Biochemist: Which surface of the target does this nanobody cover? The target is the protein phosphatase ImpM from Ideonella sakaiensis, or possibly one domain of it.

Target sequence: MALGLYGKLPCQGDFVSRRLPWEFTQAWDDWLQAGLAQARTAIGADWHQTYLTAPLWRFQLAPGVLGAGGWAGLWFASVDRVGRQFPLTLVEPLPEGWRDRYVVLEQDEAYFPVEDVALRGLDPRIAFDAFDRSIESRSLLASVPSAALASVSSGLEAVSIDIDQIGARLLRLAADVDAGAALRTAQTAGRAESCFFTWGNEHHGPMLLRCSGLPSAAEFRGFLDGRWP

Starting nanobody: QVQLVESGGGLVQAGGSLRLSCAASGSDFSSSTLGWYRQAPGKQRELVAAINRLGSKLYADSVKGRFTISRDNAKNTVYLQMNSLKPGDTAVYYCNLKERDGLDEEQYWGQGTQVTVSS

Predicted starting complex, target first:
Amino acid sequence: MALGLYGKLPCQGDFVSRRLPWEFTQAWDDWLQAGLAQARTAIGADWHQTYLTAPLWRFQLAPGVLGAGGWAGLWFASVDRVGRQFPLTLVEPLPEGWRDRYVVLEQDEAYFPVEDVALRGLDPRIAFDAFDRSIESRSLLASVPSAALASVSSGLEAVSIDIDQIGARLLRLAADVDAGAALRTAQTAGRAESCFFTWGNEHHGPMLLRCSGLPSAAEFRGFLDGRWP
Amino acid sequence: QVQLVESGGGLVQAGGSLRLSCAASGSDFSSSTLGWYRQAPGKQRELVAAINRLGSKLYADSVKGRFTISRDNAKNTVYLQMNSLKPGDTAVYYCNLKERDGLDEEQYWGQGTQVTVSS
Repeated sequence: MALGLYGKLPCQGDFVSRRLPWEFTQAWDDWLQAGLAQARTAIGADWHQTYLTAPLWRFQLAPGVLGAGGWAGLWFASVDRVGRQFPLTLVEPLPEGWRDRYVVLEQDEAYFPVEDVALRGLDPRIAFDAFDRSIESRSLLASVPSAALASVSSGLEAVSIDIDQIGARLLRLAADVDAGAALRTAQTAGRAESCFFTWGNEHHGPMLLRCSGLPSAAEFRGFLDGRWP
Repeated sequence: QVQLVESGGGLVQAGGSLRLSCAASGSDFSSSTLGWYRQAPGKQRELVAAINRLGSKLYADSVKGRFTISRDNAKNTVYLQMNSLKPGDTAVYYCNLKERDGLDEEQYWGQGTQVTVSS
């Protein structure tokens, strides 16, 4: 499956969506809109600077977080042609039967080339069709060992995962940390979890967030300014 | 005019450590992807490590766990910490800077610094 995209980028006047089902895009948009709205209020006068310098976040969503399937992707602060703010997300579905102990999000080999291409989207001079073709040709799964893909679904369930108890587990990491080791240490529960990782920016070092379901709108500011409630 | 100057190479015994530095000028360093390559006599130049503008890192399998790439954007400098050196690490090490301008990419290379690991 190829990477889809959703959000805004400077070369386009409005939202773009490619290769993503409505169910993902709707839920993801709802989460981002609510999170951005609350973050803007909480951050206040520093909003513009904070948003535009926010770090890129990698993520992996277990089945049950957004529908029955799992997802892997990245998102980062973006704008449209006239400067209206909304993130750009690149994301693809995980195969059915995805091995739960292999976390794509920790794989710099998978992410390094995708991150490079993704950030080209912030250049207002790039043609959208050329950008979209370069995204379409990529996959976060291209570097995954075949052993991680060999498992057939052992009963990853169509069961609706109850997410009424949302927890966040934040780790602040040293700048030179082995993110894979940190993720393996944090990866213990079998619930419908989201994981987010960033190398940070000039203000914040690497951070790893593990949450039951998606982080709440009230927690969302942490993605932007590193100040988690 | 982009220039890259490597330093920190030398002779070291197996098991030892070296730290290479590469100072860049004339580039938009913070937006660039930085890398270290090496070339042993009679061999092709190979990637050792790379770090993108976000801090994501790649390593050749032969150096994983022993070498660490890092960058300091305030000093326009990229580093390679080389630990547990082996005679097979003997090579000329080159700094590489890749600069994006829209759809284009330009690469720049340093002159190289010799690393020699003795038994």

Structural biologist: It covers a helical face that mixes acidic and hydrophobic side chains, along with neighbouring strands and loops. Every structure and binding outcome here is computed from a model, not measured. Numbering is sequential along each chain, with no antibody scheme.

Biochemist: What does L58->N do in the binder's CDR2?

Structural biologist: L58 rests against target E109 and F112. The substitution is predicted to weaken binding. Asparagine keeps F112 but loses E109, and binder T33 also leaves F112, so thinner packing is the likely cost.

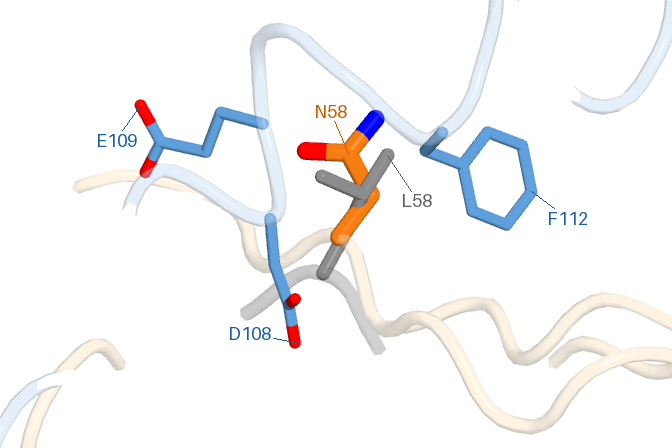
L58->N, with the old side chain gray, the new one orange, and target D108, E109 and F112 blue. In every panel, a dashed line is a polar contact in that particular model; only those that persist from model to model count as bonds in the text.

Biochemist: And L58->V?

Structural biologist: Starting from the same leucine contacts, computed binding hardly moves. Valine still reaches target E109 and F112, so a smaller hydrophobic group seems sufficient.

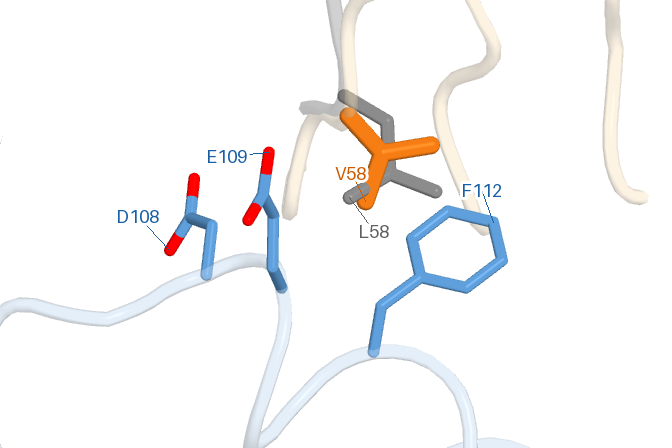
L58->V beside target D108, E109 and F112.

Biochemist: What about S56->R?

Structural biologist: Binder S56, in CDR2, hydrogen-bonds to target R58, E115 and W199. This variant scores far below the starting design. It has no reliable modelled pose, so crowding by the long arginine is only a guess.

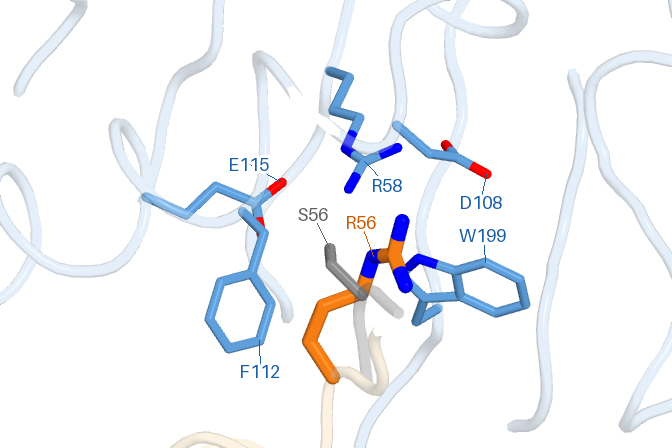
S56->R among target R58, E115 and W199.

Biochemist: How does L58->I fare?

Structural biologist: This replacement of the leucine on target E109 and F112 is predicted to be tolerated, without gain. Isoleucine keeps both contacts, as its similar chemistry suggests. The starting design remains the current lead.

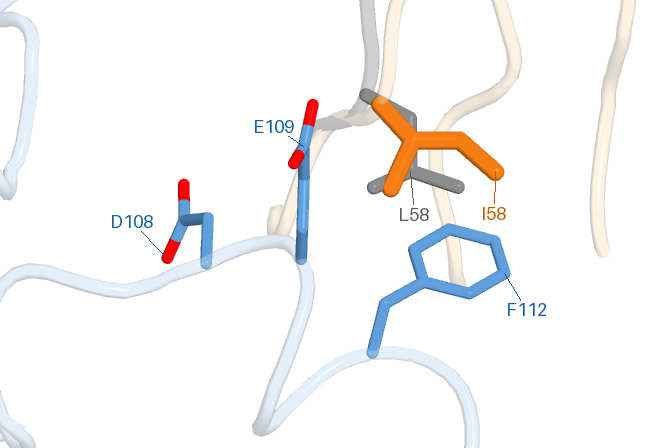
L58->I beside target D108, E109 and F112.

Biochemist: What happens with R53->I?

Structural biologist: R53, in CDR2, lies against target L119. Computed binding goes up, making this the current lead. Isoleucine keeps that contact and probably suits a leucine partner better than a charged side chain does. CDR3 also adjusts: binder L103 gains target R120 and F131, while binder R100 loses both its salt bridge to target D116 and its proximity to R120.

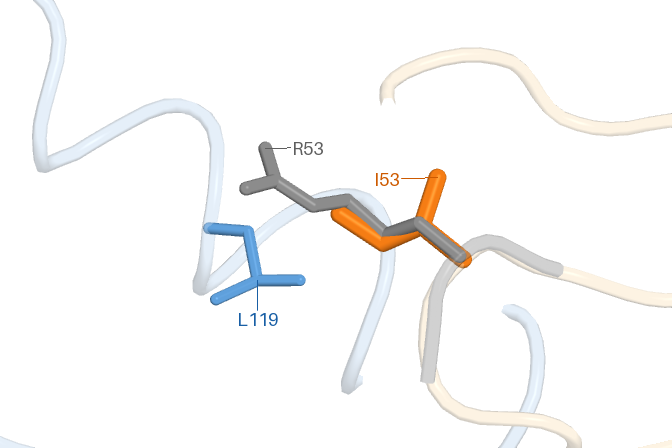
R53->I next to target L119.

Biochemist: And G55->Y?

Structural biologist: G55, in CDR2, only grazes target W199. The substitution is predicted to strengthen binding and is carried forward. Tyrosine lies against target N201 and E202, plausibly covering loop surface that glycine cannot reach. Nearby, binder L54 gains target F76, and the binder K57 backbone hydrogen-bonds to W199.

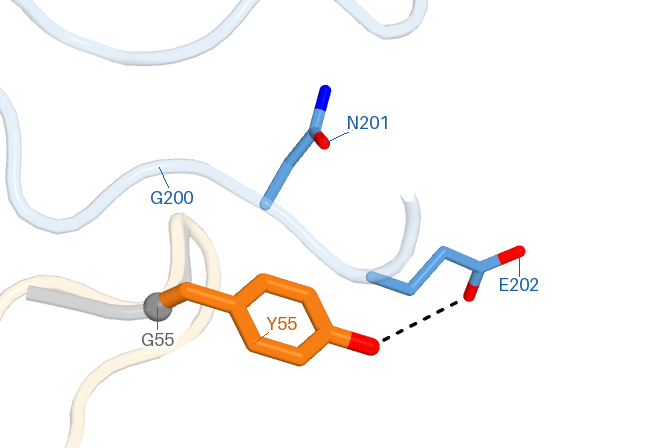
G55->Y near target G200, N201 and E202, with the old binder laid onto the new pose.

Biochemist: What comes of the trial with I51->P + Y59->R?

Structural biologist: Both sit in CDR2, where I51 brushes target F112 and Y59 leans on target W199. Computed binding goes down sharply, and no dependable pose emerges. Proline might distort the backbone, or arginine might forfeit aromatic packing, but their effects cannot be separated.

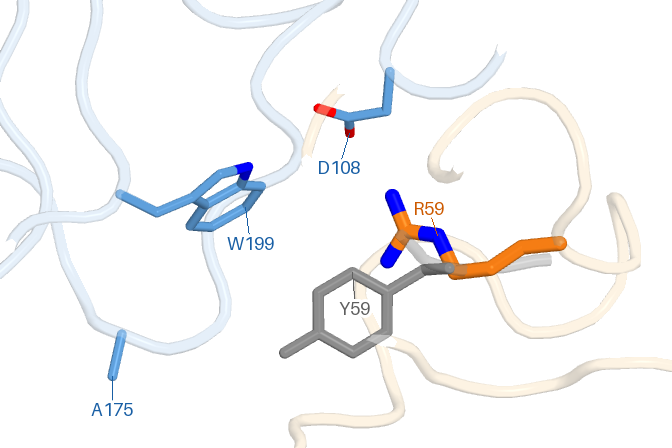
Y59->R near target D108, A175 and W199, with the variant laid onto the earlier design's pose.

Biochemist: What about Y55->R?

Structural biologist: The binder's tyrosine touches target N201 and E202. Arginine scores level with the current lead, so tyrosine stays. Both contacts persist and a salt bridge to E202 appears, while binder S56 loses its hydrogen bond to target E115. Reaching this loop may matter more than aromatic character.

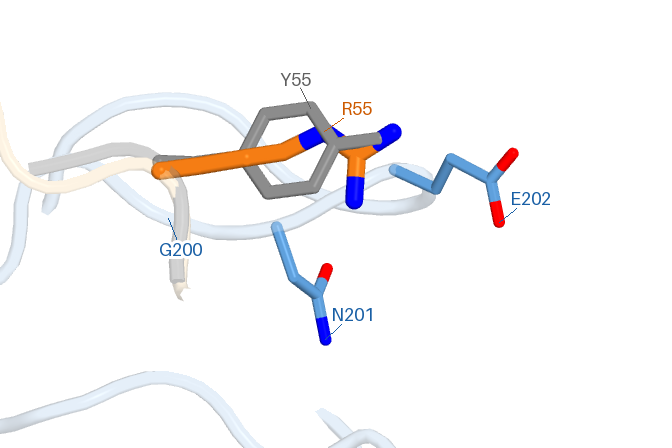
Y55->R beside target G200, N201 and E202.

Biochemist: And S56->I?

Structural biologist: In the current lead, S56 hydrogen-bonds to target E115. Isoleucine is predicted to be severely damaging. It contacts target L56, F112, E115 and W199, but binder N52 loses its hold on F112, E115 and L119. The branched side chain probably displaces its neighbour while offering the carboxylate no polar partner.

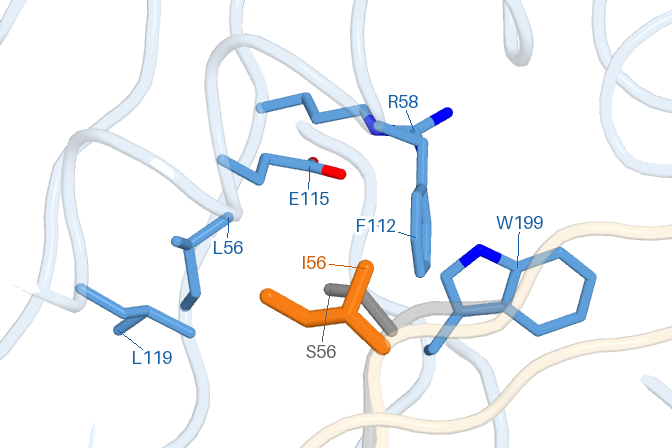
S56->I among target L56, F112, E115 and W199.

Biochemist: How does S56->A compare?

Structural biologist: This removes the hydroxyl that bonds to target E115, and it scores far below the current lead. Alanine makes little contact, binder N52 loses its own bond to E115, and binder K64 loses its salt bridge to target E109. Bulk cannot explain this, so serine's combination of small size and polarity seems important.

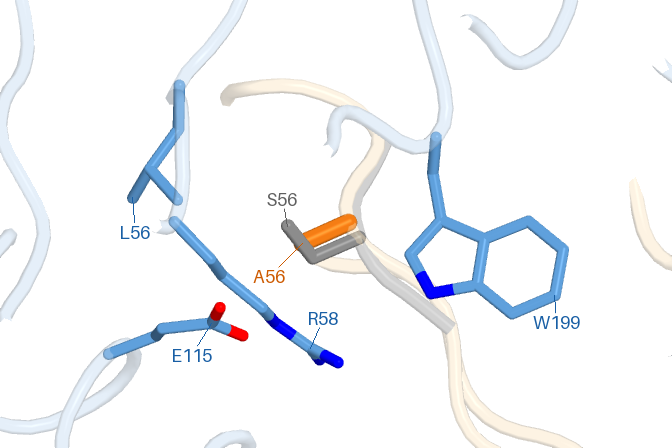
S56->A near target L56, R58, E115 and W199.

Biochemist: What does N52->I do?

Structural biologist: N52, in CDR2, touches target F112 and L119 and hydrogen-bonds to E115. The substitution is predicted to weaken binding greatly. Isoleucine contacts all three plus D116, but cannot make the hydrogen bond. Covering acidic groups with a nonpolar side chain is probably costly.

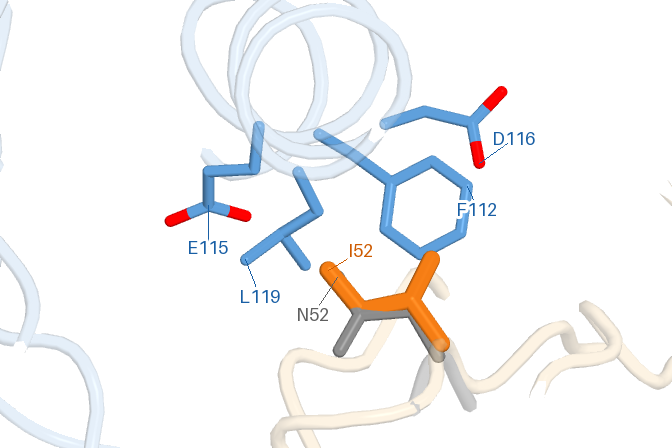
N52->I among target F112, E115, D116 and L119.

Biochemist: And T33->M, in CDR1?

Structural biologist: T33 sits against target F112. Computed binding is essentially unchanged, and threonine stays. Methionine meets the same ring, apparently gaining nothing from its length.

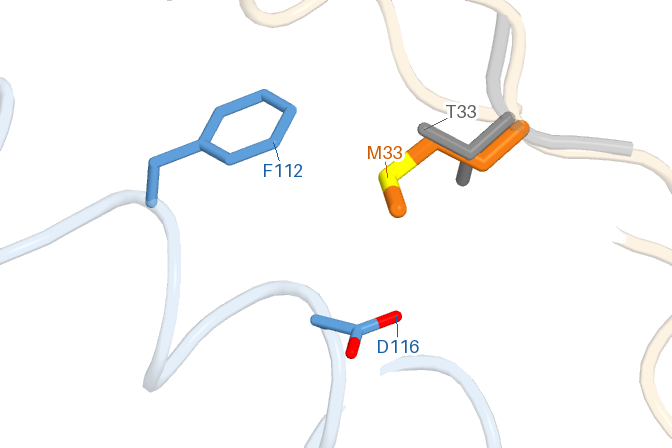
T33->M beside target F112 and D116.

Biochemist: What happens with K57->D?

Structural biologist: K57, in CDR2, rests on target W199 and hydrogen-bonds to it through the backbone. Computed binding goes down steeply. Aspartate keeps both interactions, and although binder L103 loses target I126, the contacts hardly explain so large a drop. Repulsion from the acidic target surface is one possibility.

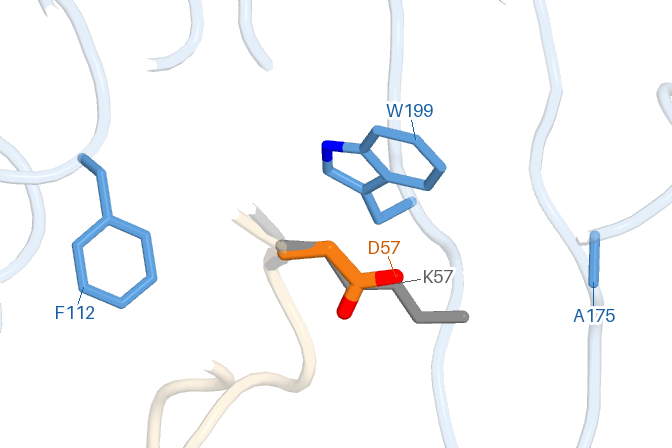
K57->D near target F112, A175 and W199.

Biochemist: What about L58->N + R100->Y?

Structural biologist: Binder L58 now touches target D108, E109 and F112. R100, in CDR3, again forms a salt bridge with target D116, but also lies against the like-charged R120. The pair is predicted to be advantageous and becomes the current lead. N58 keeps D108 and F112, Y100 rests on R120, and the backbones of binder K57 and Y59 gain hydrogen bonds to target R58 and D108, respectively. Relief of charge repulsion may contribute. L58->N alone scores below the starting design, but the background differs here and R100->Y never appears alone, so the credit belongs to the pair.

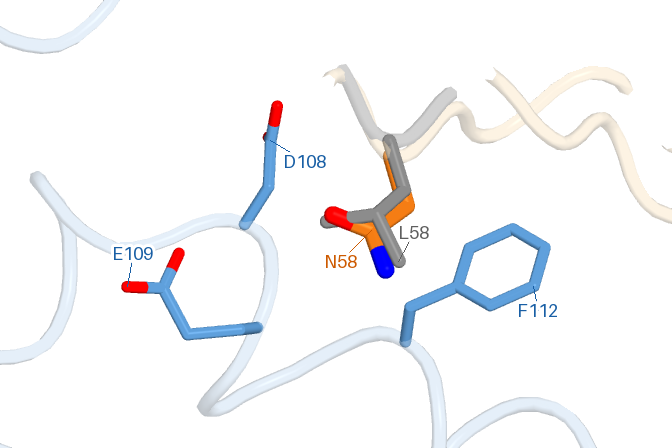
L58->N beside target D108, E109 and F112.

Biochemist: And Y59->K + D101->L?

Structural biologist: Binder Y59 touches target W199 and bonds to D108 through its backbone, while D101, in CDR3, has no stable contact. The pair is predicted to be neutral and is not kept. Lysine retains W199 but loses the D108 bond, and leucine finds no steady partner. Gains elsewhere, including a salt bridge from binder K98 to target D116, may compensate.

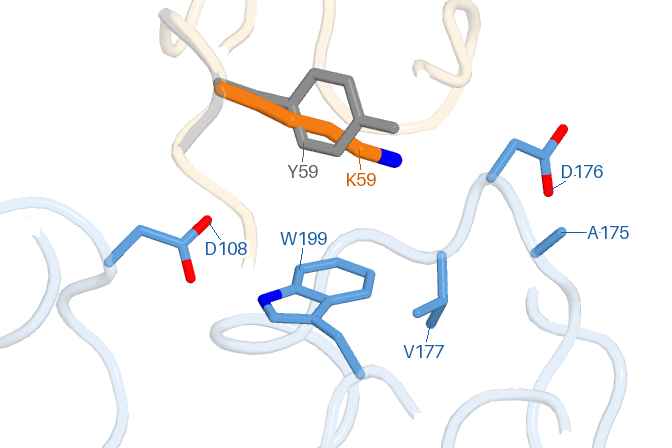
Y59->K near target D108, D176 and W199.

Biochemist: How does D101->Y fare?

Structural biologist: The binder's aspartate has no lasting partner, and the variant scores about even with the current lead, which stays. Tyrosine finds none either, suggesting that this position contributes little despite some contact shifts elsewhere.

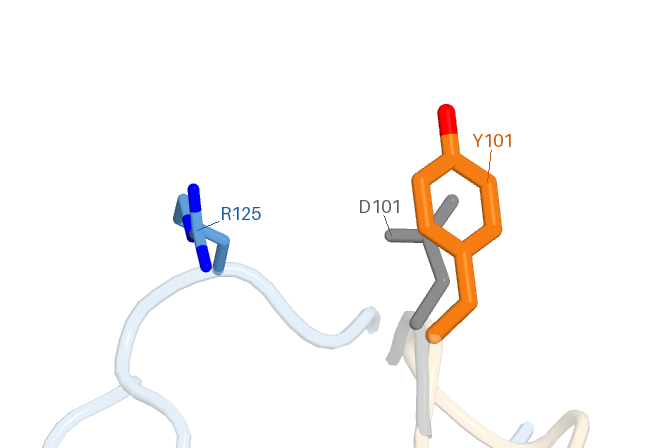
D101->Y with target R125.

Biochemist: Which design comes out best overall?

Structural biologist: The one carrying R53->I + G55->Y + L58->N + R100->Y. It scores far above the start, and its interface is predicted with confidence.

Final nanobody: QVQLVESGGGLVQAGGSLRLSCAASGSDFSSSTLGWYRQAPGKQRELVAAINILYSKNYADSVKGRFTISRDNAKNTVYLQMNSLKPGDTAVYYCNLKEYDGLDEEQYWGQGTQVTVSS

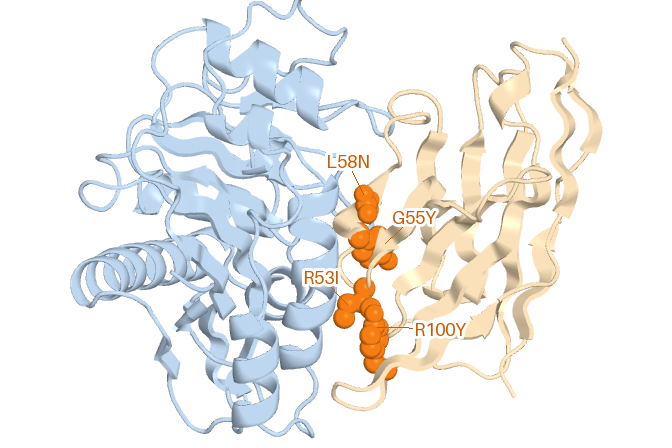
The whole final complex, with the target pale blue, the binder pale orange, and side chains that differ from the start as orange spheres.

Biochemist: So what does this target want from a binder?

Structural biologist: The predictions favor an interface carried mainly by CDR2. Binder T33, A50, N52 and N58 gather around target F112, hydrophobic I53 and L54 cover target L119, and binder K57 and Y59 rest on target W199. Binder position 55 does well with a side chain that reaches target N201 and E202, either tyrosine or arginine. In CDR3, Y100 meets target R120, and L103 covers target I126, A130 and F131. Binder position 58 accepts leucine, valine or isoleucine, with asparagine favored only in the design that also has Y100.

They also favor keeping binder N52 and S56 small and polar near target E115, although the serine's hydrogen bond is absent from the final model and cannot be the whole explanation. The changes to avoid are nonpolar replacements at those two positions, arginine at 56, aspartate at 57, and the combination I51->P + Y59->R.